# Side-chain swaps in a minibinder against a DUF2867 protein

Target, a DUF2867 domain-containing protein from Mycobacteriaceae (possibly a single domain of it): MTIESDTLLACCTLARVDHVDTHVLPTARPTSRSPEMWMREILENTSAAMRARLTAGWAMLGLKLHRGDTILGWPISHNDAEYVRLHRHSPVGLTGQLVTRASGDGVQFATFVQLSNPAARALWRRVLPTHLEIVRSLLREAGERAH

Starting binder, 94 residues: DAAAKSKKLKAKVIKAIKDVKEAAAAKDKKEAKKRLKKLHKALEKYVKNGNLSDEEREDLQVFADMLKSFSGDIDFEKIIAYARALKLLLALTN

The target site combines a nonpolar patch (Met60, Leu61), a loop (Pro91, Val92) and a helical face (Pro118, Ala119, Ala122, Leu123, Val127), with polar groups from Lys64, Asn117, Arg125 and Arg126. The binder meets it with helices 3 and 4. All structures and binding outcomes here come from computation, not measurement.

## 1. D59L

In the prediction, D59L appears to impair binding severely. Asp59, on binder helix 3, rests against target Ala122 and forms salt bridges with Arg125 and Arg126. Leucine cannot form these bridges, and its shape may offer little in return, but the candidate has no reliable pose to confirm this.

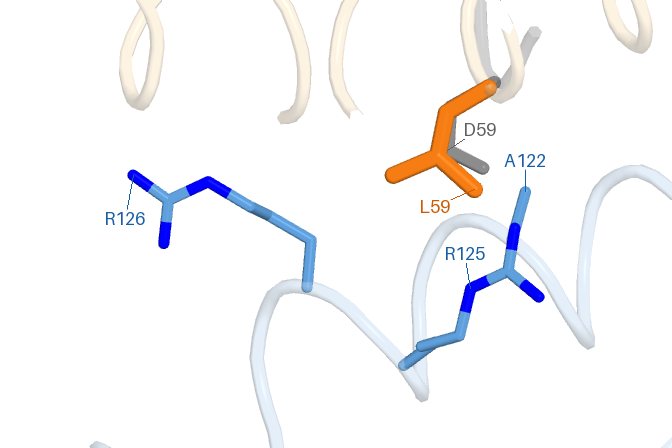
D59L beside target Ala122, Arg125 and Arg126, with the old side chain gray, the new one orange and target residues blue. Each close-up shows one of several predicted models, with close polar atoms joined by dashes; a bond that most other predictions lack is treated as absent in the text.

## 2. E55N+E56L

The E55N+E56L variant's predicted binding underperforms the running best. Both helix 3 glutamates only graze target Arg126. Asn55 gains a backbone hydrogen bond to it, while Leu56 stays marginal, and binder Tyr82 loses its contacts with target Val92 and Asn117. Removing two negative charges near an arginine may contribute.

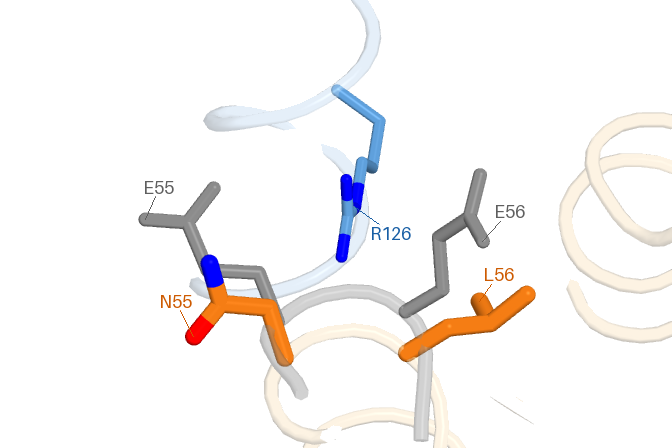
E55N+E56L next to target Arg126.

## 3. E77Q+R84H

Introduced into the binder, E77Q+R84H gives a modelled affinity that is compromised. On helix 4, Gln77 trades the salt bridge with target Lys64 for a hydrogen bond and leaves Pro91. His84 settles against target Met60, which arginine only brushed, but binder Met66 and Tyr82 lose contacts. The losses seem to outweigh the new packing.

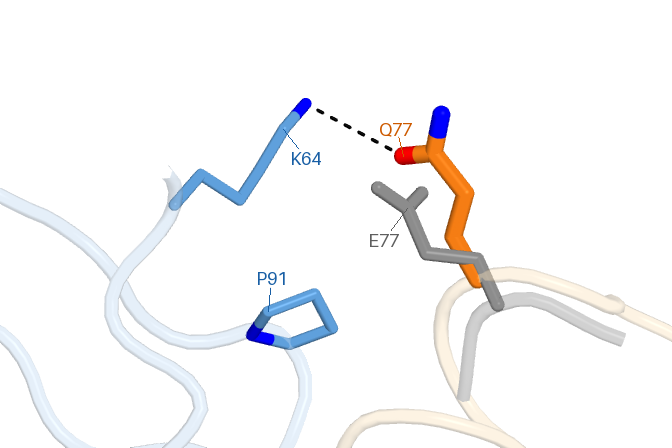
E77Q with target Lys64 and Pro91.

## 4. D59Y+R84I

D59Y+R84I appears to weaken predicted binding greatly. The binder gives up Asp59's two salt bridges for a bulky ring, and replaces Arg84 at the fringe of target Ala59 and Met60. Crowding at position 59 is plausible, but no dependable complex emerges and neither swap is isolated.

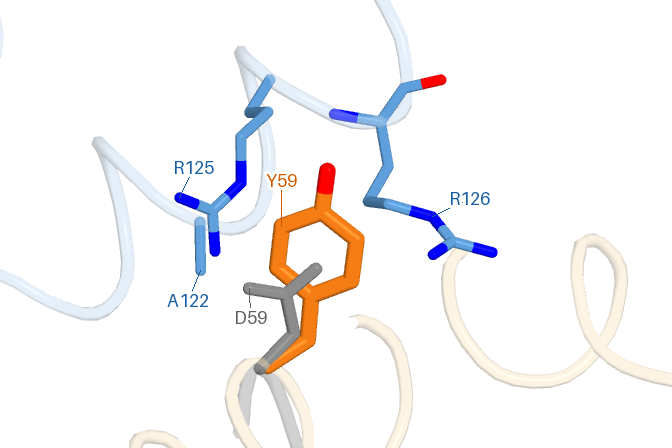
D59Y, laid onto the earlier design's pose, near target Ala122, Arg125 and Arg126.

## 5. Y82I+L89E

The Y82I+L89E variant's computed binding falls far below the running best. Binder Tyr82 lies against target Val92 and Ala119 and hydrogen-bonds to Asn117 and the Val92 backbone, while binder Leu89 leans on target Arg126. The candidate cannot be placed with confidence. Losing the ring and hydroxyl could be responsible, as could adding charge to a largely nonpolar face.

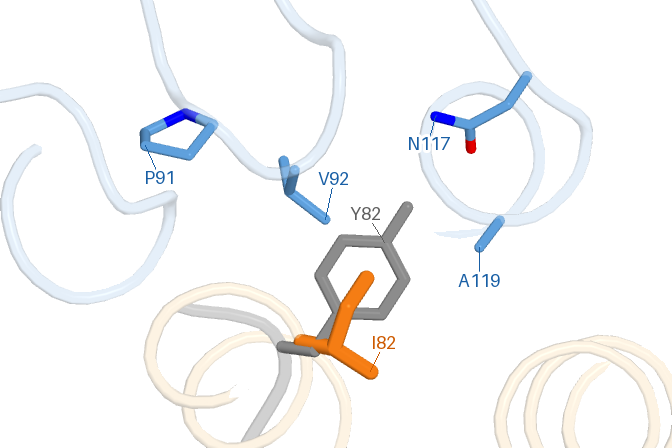
Y82I among target Pro91, Val92, Asn117 and Ala119.

## 6. D59E+E77D

With D59E+E77D, the binder's expected affinity is reduced. Both positions keep their salt bridges, and Glu59 adds packing against target Arg126. However, the shorter Asp77 no longer reaches target Pro91, and binder Tyr82 loses its hold on target Val92 and Asn117. Preserving charge is apparently not enough when side-chain lengths change.

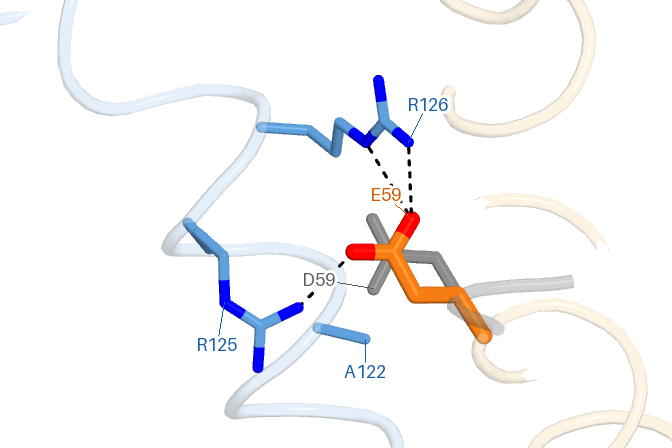
D59E facing target Ala122, Arg125 and Arg126.

## 7. D59V+V62I

D59V+V62I appears to improve binding in the model. Val59 gives up both salt bridges but packs against target Ala122 and Arg126. Ile62 keeps valine's contacts with target Pro118 and Ala119 and adds Ala122.

On binder helix 4, Arg84 now meets target Met60, Ala85 forms a backbone-to-backbone hydrogen bond with that residue, and Leu88 exchanges target Leu123 for Val127. Snug nonpolar packing seems able to replace the charge pairs, though neither swap can be credited alone. Both carry forward into the new running best.

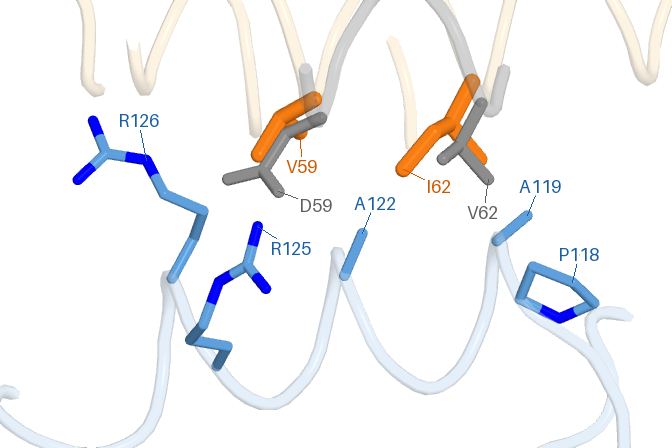
D59V+V62I against target Pro118, Ala119, Ala122, Arg125 and Arg126.

## 8. L88A

The L88A variant's predicted binding underperforms the running best by a wide margin. Binder Leu88 spans target Met60, Leu61 and Val127, linking two parts of the site. With alanine there is no trustworthy pose, probably because a methyl group cannot fill that hydrophobic space.

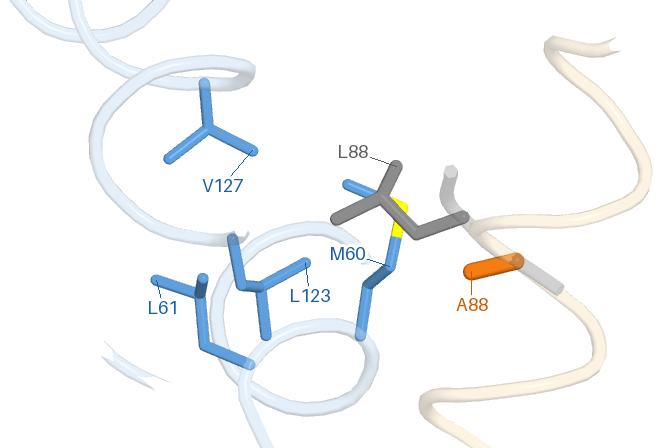
L88A amid target Met60, Leu61, Leu123 and Val127.

## 9. A81V+K87Y

Introducing A81V+K87Y leaves the computed affinity badly compromised. Val81 keeps alanine's contact with target Pro91 and adds Val92, and Tyr87 lies against target Met60, which lysine hardly reached. Yet binder Met66 loses target Ala119, and binder Arg84 and Ala85 lose their packing and hydrogen bond with Met60. The added bulk may shift the binder out of its seat.

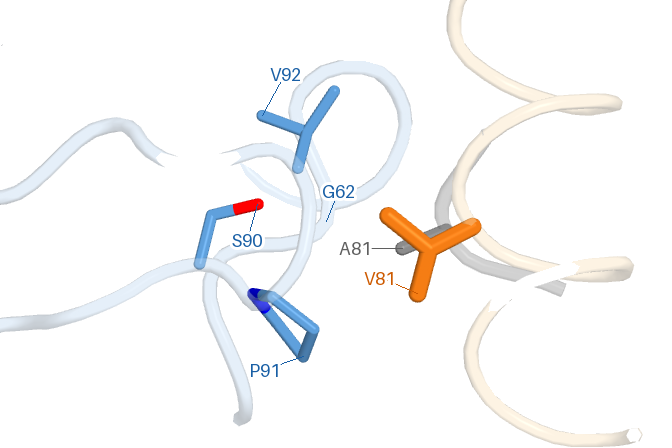
A81V near target Gly62, Ser90, Pro91 and Val92.

## 10. V59W+M66I

V59W+M66I appears to impair modelled binding sharply. Binder Val59 fits against target Ala122 and Arg126, and binder Met66 against target Asn117 and Ala119. Tryptophan may be too large, or branched isoleucine a poor substitute for flexible methionine. Without a credible pose, the cause stays open.

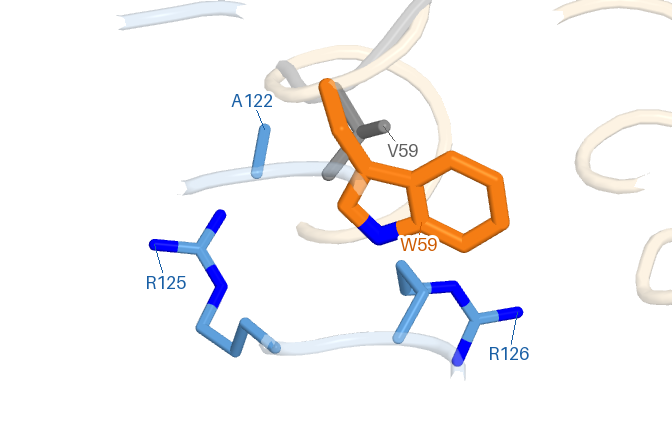
V59W, superimposed on the earlier design's pose, with target Ala122, Arg125 and Arg126.

## 11. F63W

The F63W variant's predicted binding outperforms the running best. On helix 3, Trp63 retains phenylalanine's packing against target Ala119 and Leu123 and adds a hydrogen bond to the Ala119 backbone. The indole NH supplies a donor that phenylalanine lacks, which likely explains the gain even though binder Leu88 loses target Val127. F63W joins the running best.

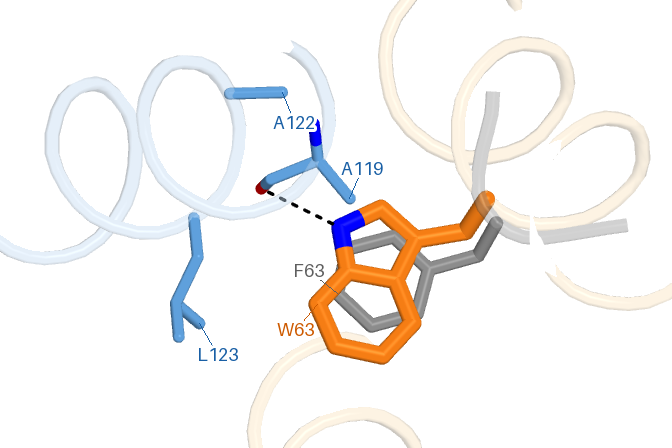
F63W beside target Ala119, Ala122 and Leu123.

## 12. K41D+K87Y

Introduced into the binder, K41D+K87Y gives an expected affinity that is roughly conserved. Position 41, on helix 2, makes no lasting target contact with either residue. Binder Lys87 already rests on target Met60 in the running best, and tyrosine does likewise. Binder Leu88 regains target Val127 without evident benefit, and the swaps are not kept.

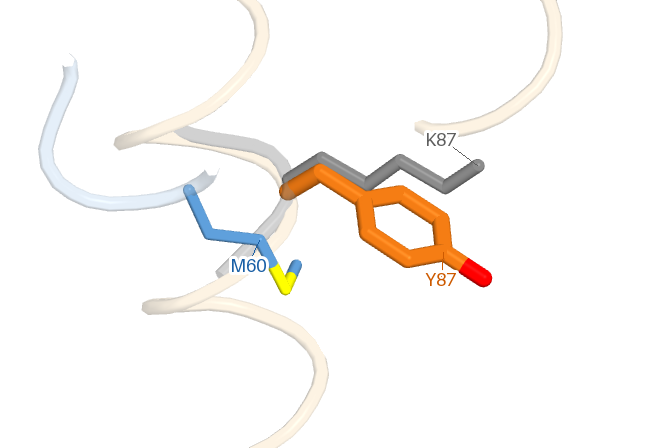
K87Y against target Met60.

## 13. E55Q+R84K

E55Q+R84K appears to impair computed binding. Gln55 still touches target Arg126, and Lys84 still touches target Met60, but binder Glu56 loses the salt bridge it makes with Arg126 in the running best. That indirect loss may account for the decline.

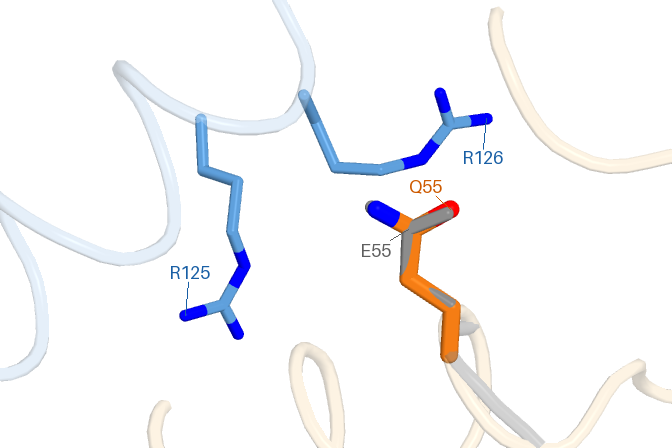
E55Q near target Arg125 and Arg126.

## 14. E22D+K87Y

The E22D+K87Y variant's modelled binding roughly parallels the running best, which stays unchanged. Neither acid at position 22, on helix 1, steadily engages the target. Tyr87 again takes over lysine's contact with target Met60, suggesting that the ring adds little here.

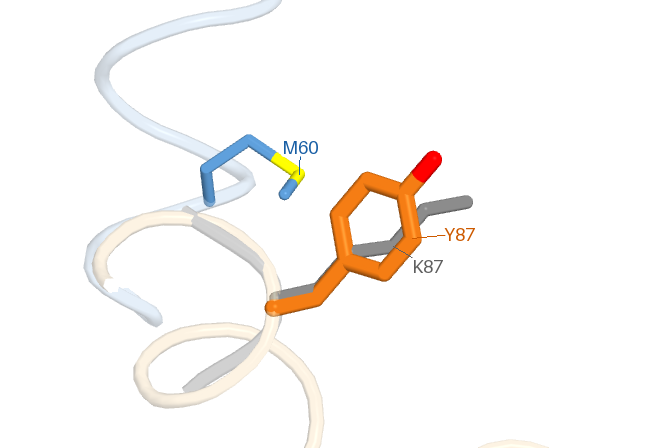
K87Y alongside target Met60.

## 15. R84S+L88R

With R84S+L88R, predicted affinity is heavily compromised. Binder Arg84 and Leu88 both cover target Met60, and the leucine also reaches Leu61. No convincing pose results. Serine is probably too short to keep its contact, and Arg88 would bring charge into a nonpolar patch, but the two effects cannot be separated.

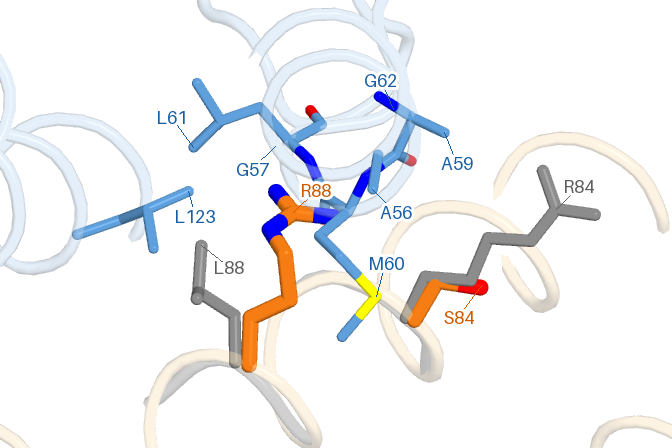
R84S+L88R, laid onto the earlier design's pose, around target Ala59, Met60, Leu61 and Leu123.

## The resulting design

The overall best carries D59V+V62I+F63W and is predicted to bind far better than the start, with a confidently modelled interface.

Final sequence: DAAAKSKKLKAKVIKAIKDVKEAAAAKDKKEAKKRLKKLHKALEKYVKNGNLSDEEREVLQIWADMLKSFSGDIDFEKIIAYARALKLLLALTN

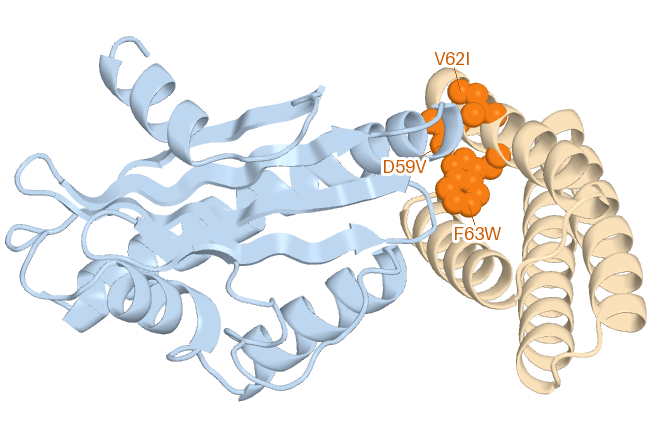
The whole final complex, with the target pale blue, the binder pale orange and side chains that differ from the start as orange spheres.

## What this target wants

On binder helix 3, the predictions favor close nonpolar packing along the target helix from Pro118 to Arg126. Compact, branched Val59 and Ile62 work as a pair, and Trp63 combines an aromatic surface with a hydrogen bond to the target backbone. Met66 extends the contact at target Ala119.

On helix 4, they favor a sizeable hydrophobic residue, Leu88, against target Met60 and Leu61. Combined swaps give less direct support for keeping small Ala81 and aromatic Tyr82 at the target loop, Arg84 over target Met60, and nonpolar Leu89. They likewise support binder Glu55 and Glu56 near target Arg126, and binder Glu77 near target Lys64.

The predictions argue against leucine at binder position 59 and alanine at 88. Candidates with an aromatic residue at 59, or a charge at 88 or 89, also fare very poorly, although each carries a second swap. Position 87 can accept lysine or tyrosine, and the swaps tried at 22 and 41 bring no evident gain. An added contact is best judged by what happens across the rest of the interface.